Biochemist: The target is a YecA family protein from Paraferrimonas, or possibly one domain of it: MSLSATIQLEQIQQALRDAEIGMHPVELQAVVTGLIAGGVTLDERGWRRPFYELVNDGQKLPEEIYRKAQALYREAAAALSEGEMNFNLLLPEDDDASLAQRLEALSLWTQGFLTAIAMVQPELNKAPADLKEMIEDLGAIVQVDQDVEDNDDNEHAYTELSEYVKLVVISCFAEYGNSASENNTNPTIH

The starting design is a 63-residue minibinder: SKSELAKRFRELVIKSIKFWLRRKDSEEREELLKKADEYIDKYENGEITLAELLRFVRDEILR

This is the structural model for those sequences.
Amino acid sequence: MSLSATIQLEQIQQALRDAEIGMHPVELQAVVTGLIAGGVTLDERGWRRPFYELVNDGQKLPEEIYRKAQALYREAAAALSEGEMNFNLLLPEDDDASLAQRLEALSLWTQGFLTAIAMVQPELNKAPADLKEMIEDLGAIVQVDQDVEDNDDNEHAYTELSEYVKLVVISCFAEYGNSASENNTNPTIH
Amino acid sequence: SKSELAKRFRELVIKSIKFWLRRKDSEEREELLKKADEYIDKYENGEITLAELLRFVRDEILR
Repeated sequence: MSLSATIQLEQIQQALRDAEIGMHPVELQAVVTGLIAGGVTLDERGWRRPFYELVNDGQKLPEEIYRKAQALYREAAAALSEGEMNFNLLLPEDDDASLAQRLEALSLWTQGFLTAIAMVQPELNKAPADLKEMIEDLGAIVQVDQDVEDNDDNEHAYTELSEYVKLVVISCFAEYGNSASENNTNPTIH
Repeated sequence: SKSELAKRFRELVIKSIKFWLRRKDSEEREELLKKADEYIDKYENGEITLAELLRFVRDEILR
């Protein structure tokens, strides 16, 4: 049974507070997604060391946070590997967060993704021209002004930007995503 | 403004589509880009939703 984004984020937030880790709960999915899109081996081990480096200075996380990260990792790896835009960003819902809070979450999500993919993909700066521009667009989204009017136009803009981030994530995975060595992950990188 | 954002979104979507079509021959690529322009026009005119535009991308571009 899948939990709503609100419930998942609340549980992650509580676990992070209990561990005194000062990251926004959306960053947990963003980091594992960036590692996957950057080409880590899609098994139970290959993502862990870069993950700990990014989120806890290389130190292991408390069990509760690790289990949540592992679940998000498995879900993202499966969704991205299946294609067809099955992957979705784990972001606060509009019923539960102001537009400013959602823009902040989107900015932090995007930053976490970029940091993670850059850490594990040494050839990111040599991406095909259109993909390189798409990755640069994510840098601009990180910088988006969060202090905006709460109106229909800005709600539509938020939705458009979040869907674009999703397209860039999927495109990065298509370019750099790794097959588990001999075990049926499909993207071939040349 | 809304106008500036709308210009950015079309540009962003087309950029994504060009990336995905890079392996297609030039004739097929041109046909799909023309179709993409038509779908984006309809989206901007309110004739289709964002979800319908993204379904076109999923079904015709990303496959």

Where do they meet?

Structural biologist: Mainly along the binder's first helix, which lies against target helices bearing nonpolar residues such as Leu131 and Met134 and acidic ones such as Asp137 and Glu160. The binder's other helices and its tail add contacts. Every structure and binding outcome here is a computed estimate, with nothing measured. Each mutant is compared with the working design, the best so far, which is initially the starting sequence.

Biochemist: What does Phe9 to Tyr do, in the binder's first helix?

Structural biologist: Phe9 packs against the target's Glu160. Computed binding goes down sharply, and the mutant cannot be placed with confidence. Perhaps the added hydroxyl has no room or no suitable partner.

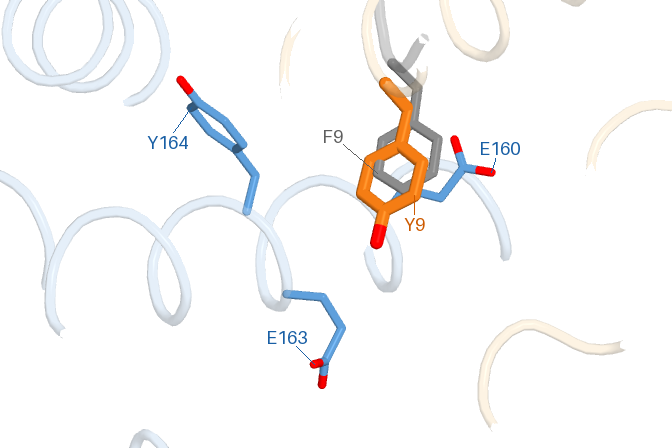
Phe9 to Tyr near target Glu160, Glu163 and Tyr164, with the old side chain gray, the new one orange and target residues blue. In every panel, a dashed line is a polar contact in that particular model; the text counts only contacts that most of the models share.

Biochemist: And Phe19 to Leu, further along that helix?

Structural biologist: Phe19 rests on the target's Leu131 and Ser171. Leucine is strongly disfavored by the calculation, leaving no reliable pose. It is still hydrophobic, but probably lacks the ring's reach and flat face.

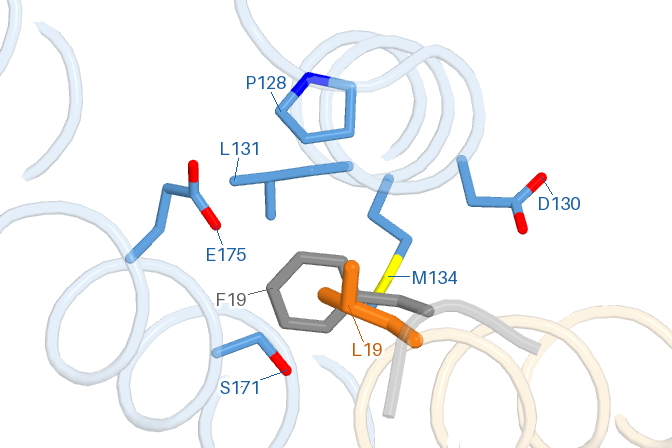
Phe19 to Leu near target Leu131, Met134 and Ser171.

Biochemist: What about Leu54 to Ile, in the third helix?

Structural biologist: Leu54 lies against the target's Glu163. This mutant is predicted to bind far more weakly, in no well-defined position. Isoleucine is the same size but branches next to the backbone, which may spoil the fit.

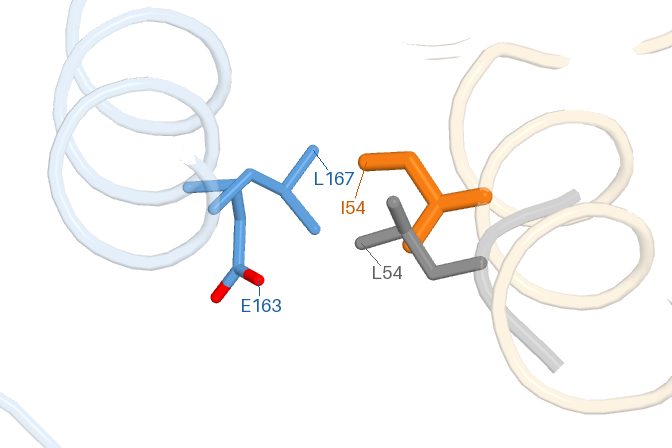
Leu54 to Ile beside target Glu163 and Leu167.

Biochemist: Back in the first helix, Leu12 to Val?

Structural biologist: Leu12 touches the target's Asp137 and Tyr164. Valine is predicted to be very damaging, and the docking becomes uncertain. Being shorter and less suited to helices, it may fail to fill that space.

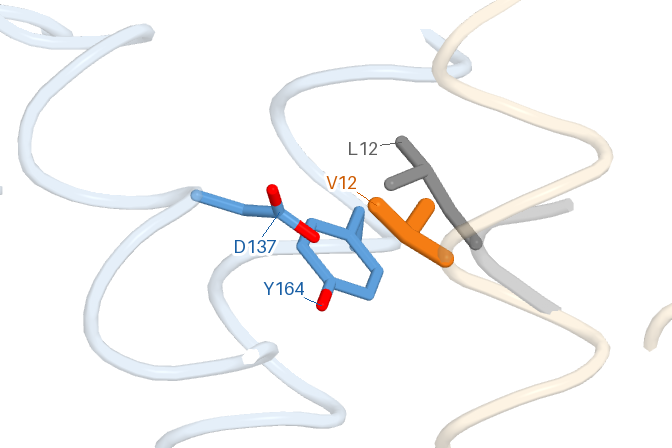
Leu12 to Val beside target Asp137 and Tyr164.

Biochemist: How does Leu5 to Phe fare?

Structural biologist: Leu5, early in the first helix, has no consistent contact with the target at this stage. Computed binding goes down. The ring does reach the target's Leu161, so the contacts don't explain the loss, and a new contact is evidently no guarantee of a gain.

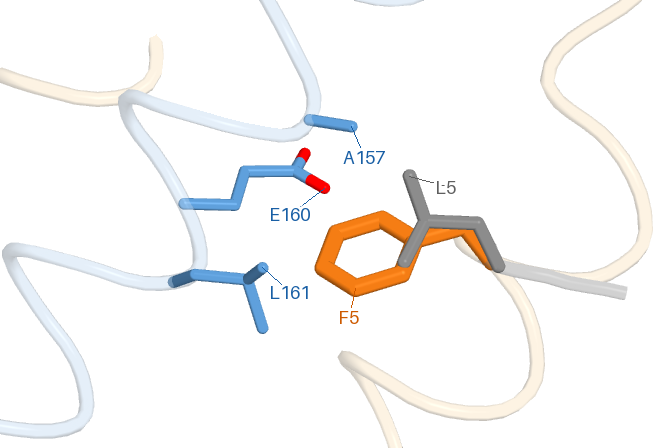
Leu5 to Phe near target Ala157, Glu160 and Leu161.

Biochemist: Tyr43 to Phe, in the second helix?

Structural biologist: Tyr43 hydrogen-bonds to the target's Glu160. The substitution is predicted to diminish binding greatly, and no dependable complex emerges. Only the hydroxyl is removed, which suggests that its bond to the carboxylate matters.

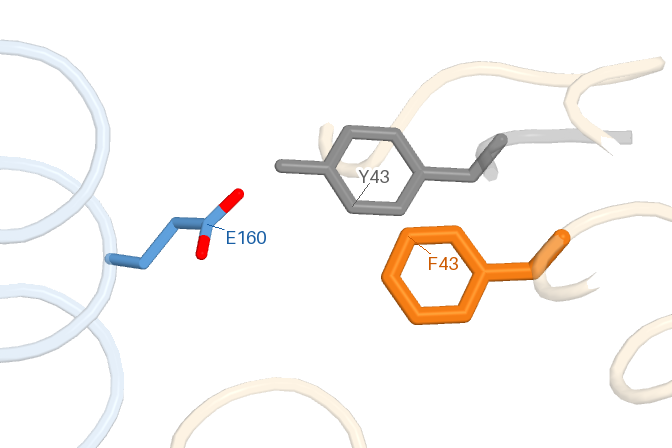
Tyr43 to Phe beside target Glu160.

Biochemist: What happens with Phe9 to Ser?

Structural biologist: This removes the ring that packs on the target's Glu160. The calculation heavily disfavors it and finds no convincing pose. Serine probably leaves a gap. Taken with the tyrosine result, that points to a need for a ring without a polar tip.

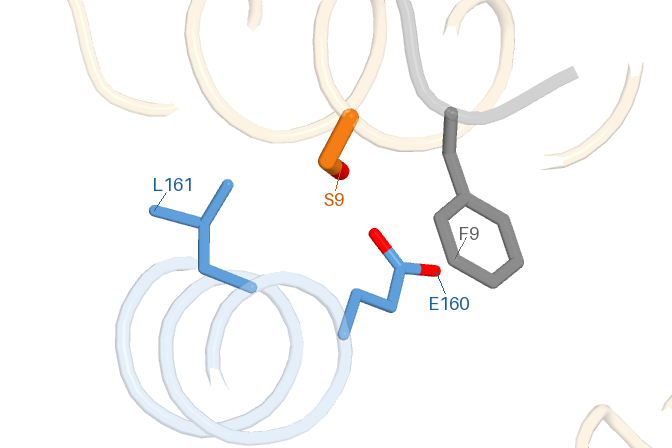
Phe9 to Ser near target Glu160 and Leu161, with the mutant laid onto the earlier design's pose.

Biochemist: And Phe19 to Tyr?

Structural biologist: The phenylalanine sits on the target's Leu131 and Ser171. Tyrosine is predicted to boost binding. It keeps that packing, adds Pro128, and hydrogen-bonds to Glu175 and the backbone of Ser171. The likely advantage is that the ring stays while its hydroxyl finds partners. This mutant becomes the working design.

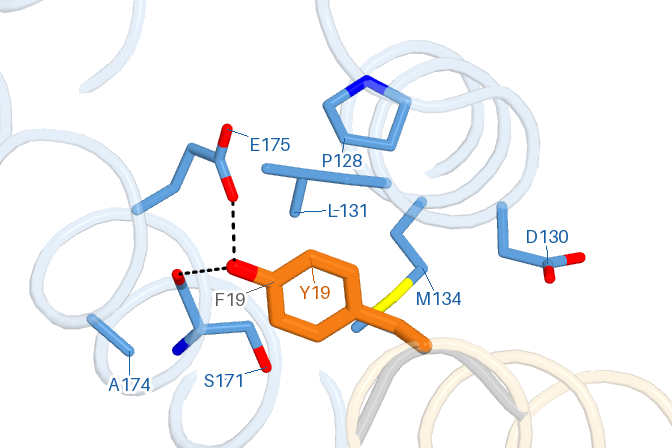
Phe19 to Tyr among target Pro128, Leu131, Ser171 and Glu175.

Biochemist: What of Leu62 to Ser, in the binder's tail?

Structural biologist: Leu62 packs on Met85, in a target loop. Computed binding drops steeply, with no trustworthy placement. A small polar side chain presumably cannot replace the hydrophobic contact with methionine.

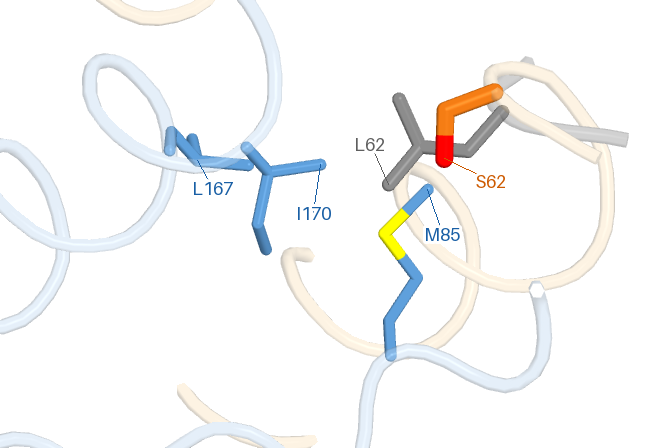
Leu62 to Ser near target Met85, Leu167 and Ile170.

Biochemist: At the other end, Lys2 to Glu?

Structural biologist: Lys2 starts the first helix and lies against the target's Asp153. The mutant is predicted to bind much more weakly, and its position is unresolved. A negative charge beside that aspartate would plausibly be repelled.

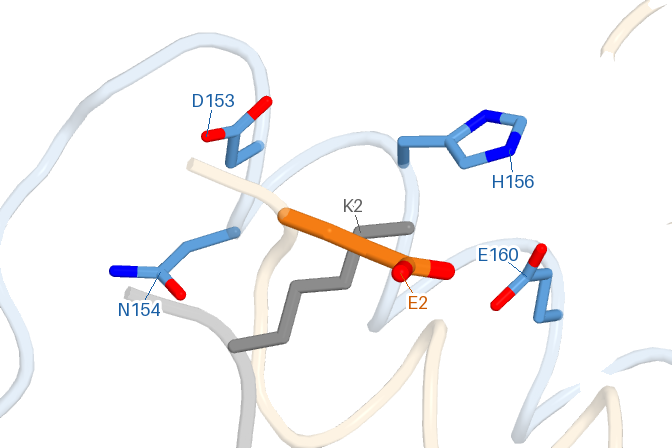
Lys2 to Glu near target Asp153, Asn154, His156 and Glu160, with the mutant laid onto the earlier design's pose.

Biochemist: Suppose the binder's Tyr19 goes to Asn?

Structural biologist: Tyr19 packs on the target's Pro128, Leu131 and Ser171, and hydrogen-bonds to Ser171 and Glu175. Asparagine is predicted to be severely damaging, and the model settles on no clear arrangement. It can form hydrogen bonds, but is probably too short to reach those partners or supply the packing.

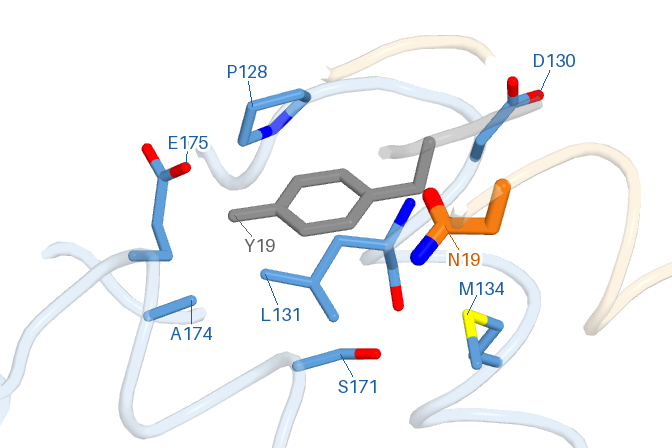
Tyr19 to Asn among target Pro128, Leu131, Ser171 and Glu175.

Biochemist: What about Ser16 to Lys, midway along the first helix?

Structural biologist: Ser16 sits against the target's Met134. Computed binding falls a long way, and no credible pose remains. A long, charged side chain may not fit where the helices approach so closely.

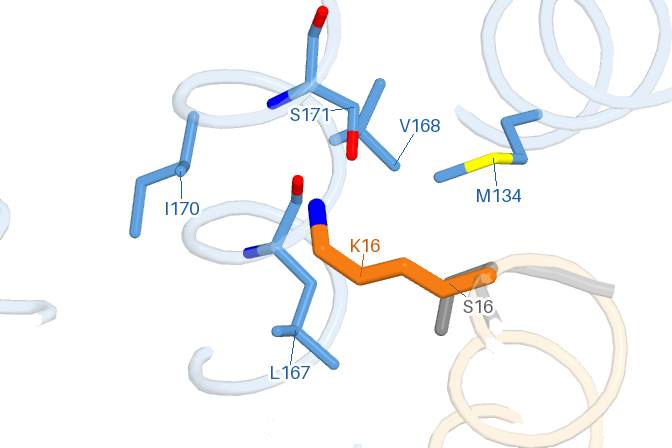
Ser16 to Lys near target Met134, Leu167 and Ser171, with the mutant laid onto the earlier design's pose.

Biochemist: One turn along, Trp20 to Gln?

Structural biologist: Trp20 covers the target's Ile170, Ser171 and Ala174, and hydrogen-bonds to Ser171. Glutamine is strongly disfavored by the calculation, which leaves the binding mode in doubt. Its amide can donate a hydrogen bond, but likely cannot replace the broad indole surface.

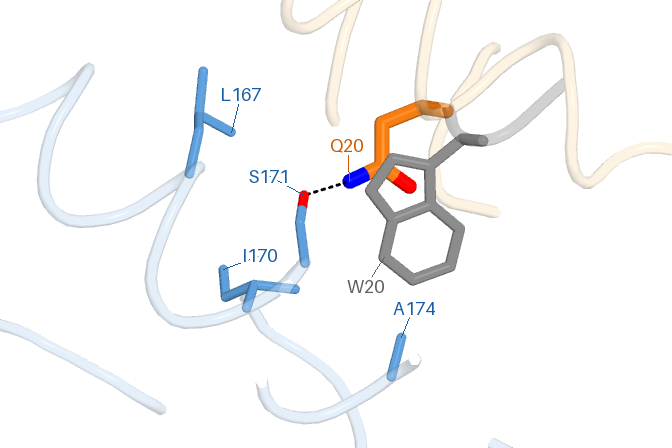
Trp20 to Gln near target Ile170, Ser171 and Ala174.

Biochemist: And Tyr19 to Val?

Structural biologist: That replaces the ring lying on the target's Pro128 and Leu131 and bonding to Ser171 and Glu175. It is predicted to diminish binding drastically, with no secure docking. Valine, leucine and asparagine all fare badly here, so an aromatic ring seems to be the main requirement and the hydroxyl a bonus.

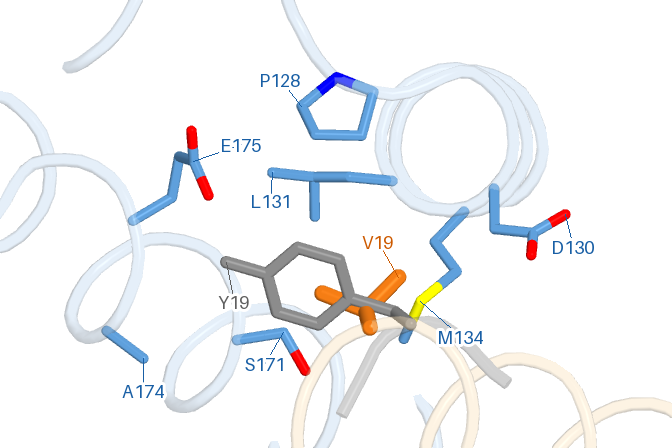
Tyr19 to Val among target Pro128, Leu131, Ser171 and Glu175.

Biochemist: How about Lys15 to Arg, also in the first helix?

Structural biologist: Lys15 packs on the target's Asp130, Glu133 and Met134, and forms salt bridges with Glu133 and Asp137. Computed binding goes up. Arginine keeps the salt bridges and the packing, apart from Asp130 in this model. No new partner explains the gain, though its broad guanidinium group may engage the carboxylates better. Arg15 joins Tyr19 in the working design.

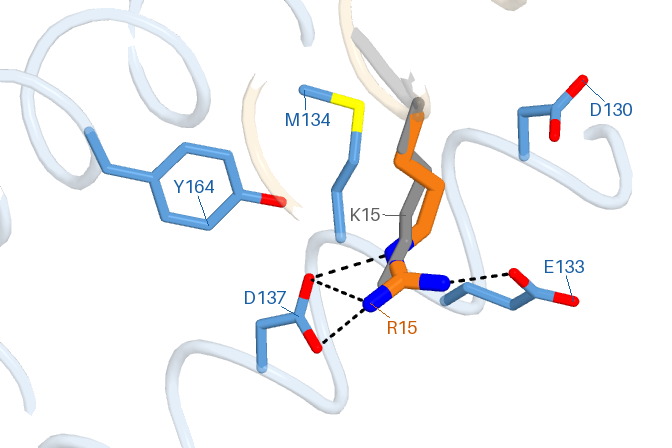
Lys15 to Arg near target Asp130, Glu133, Met134 and Asp137.

Biochemist: What does Lys2 to Leu do?

Structural biologist: In the current working design, Lys2 touches the target's Asn154 and Ala157. The mutant is predicted to bind more tightly. Leucine retains those contacts and also reaches Leu103, Val144 and Val148. That nonpolar patch probably suits it better than a charged residue, whether lysine or glutamate. Leu2 is carried forward.

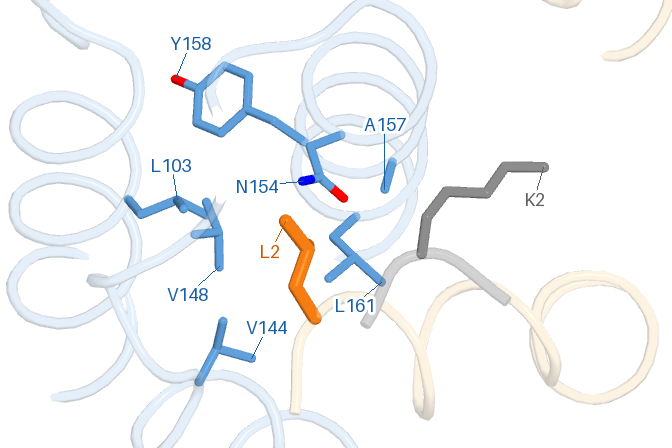
Lys2 to Leu near target Leu103, Val144, Val148, Asn154 and Ala157, with the old binder laid onto the new pose.

Biochemist: And the binder's Tyr43 to Lys?

Structural biologist: Tyr43 now packs on the target's His156 and hydrogen-bonds to His156 and Glu160. Lysine is predicted to diminish binding. It forms a salt bridge with Glu160 but loses His156. Since phenylalanine also does poorly, the position appears to need the ring and hydroxyl together.

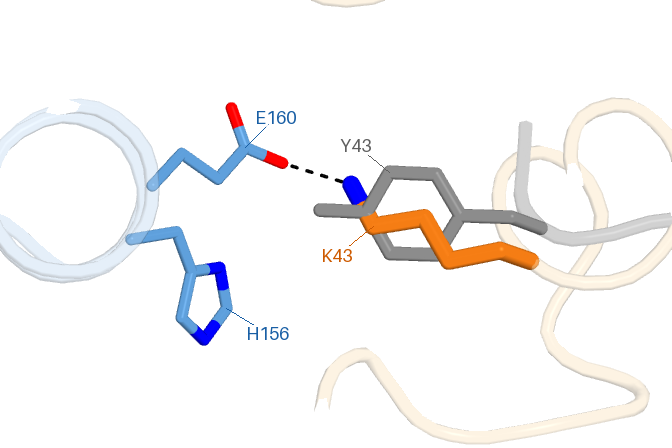
Tyr43 to Lys beside target His156 and Glu160.

Biochemist: What about Arg55 to Gln, in the third helix?

Structural biologist: Arg55 makes no lasting contact with the target. The substitution is predicted to be tolerated, with binding about unchanged. Glutamine finds no steady partner either, which probably explains the indifference, although the binder's Arg58 stops packing on the target's Glu84. The working design keeps Arg55.

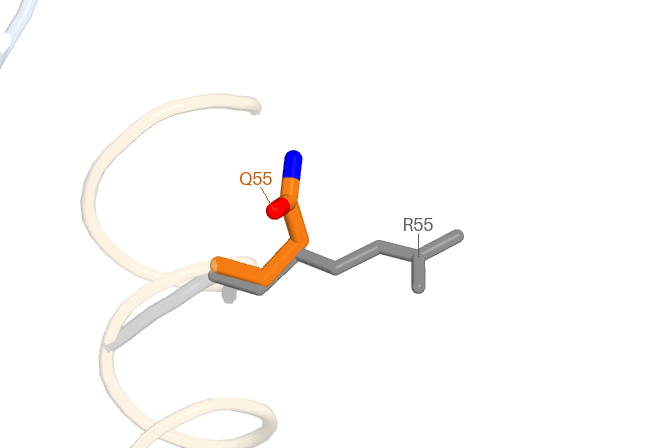
Arg55 to Gln, with no target residue close enough to be drawn.

Biochemist: Which design comes out best overall?

Structural biologist: The one carrying Phe19 to Tyr, Lys15 to Arg and Lys2 to Leu. It is predicted to bind far more tightly than the starting design, with a confidently modelled interface. Its sequence is: SLSELAKRFRELVIRSIKYWLRRKDSEEREELLKKADEYIDKYENGEITLAELLRFVRDEILR

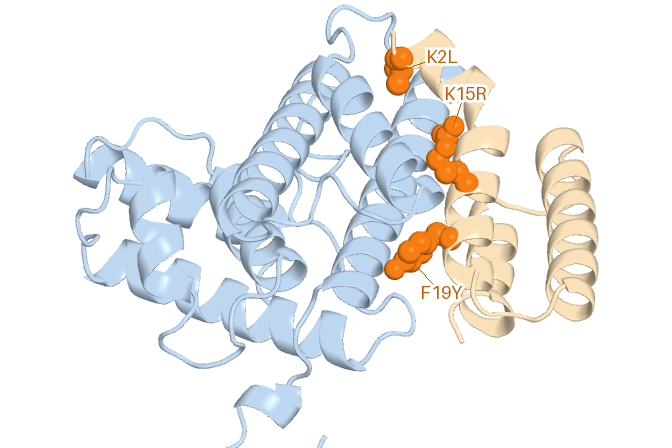
The whole final complex, with the target pale blue, the binder pale orange and side chains that differ from the start as orange spheres.

Biochemist: So what does this target want from a binder?

Structural biologist: The predictions favor a first helix whose side chains match the changing surface beneath it. Leu2 meets the nonpolar patch of the target's Leu103, Val144 and Val148, and the binder's Leu5 now packs on Ala140, Ile141 and Leu161. Phe9 puts a plain ring on the target's Glu160, and Leu12 reaches Asp137 and Tyr164. Arg15 supplies positive charge to Glu133 and Asp137, while the small Ser16 fits against Met134. Tyr19 and Trp20 bring aromatic rings and hydrogen bonds around the target's Ser171. The binder's Arg22 also pairs with Glu175, though no substitution tests it.

Beyond that helix, they favor Tyr43 for the target's His156 and Glu160, Leu54 against Glu163, and Leu62 against Met85.

Biochemist: And what should a designer avoid?

Structural biologist: The calculations disfavor giving up the rings at binder positions 9, 19, 20 and 43, shortening or rebranching the leucines at 12, 54 and 62, a bulky ring at 5, a long charged side chain at 16 and an acid at 2. Even a single hydroxyl needs the right surroundings: it is favored at 19 and 43, where the target offers hydrogen-bond partners, and disfavored at 9.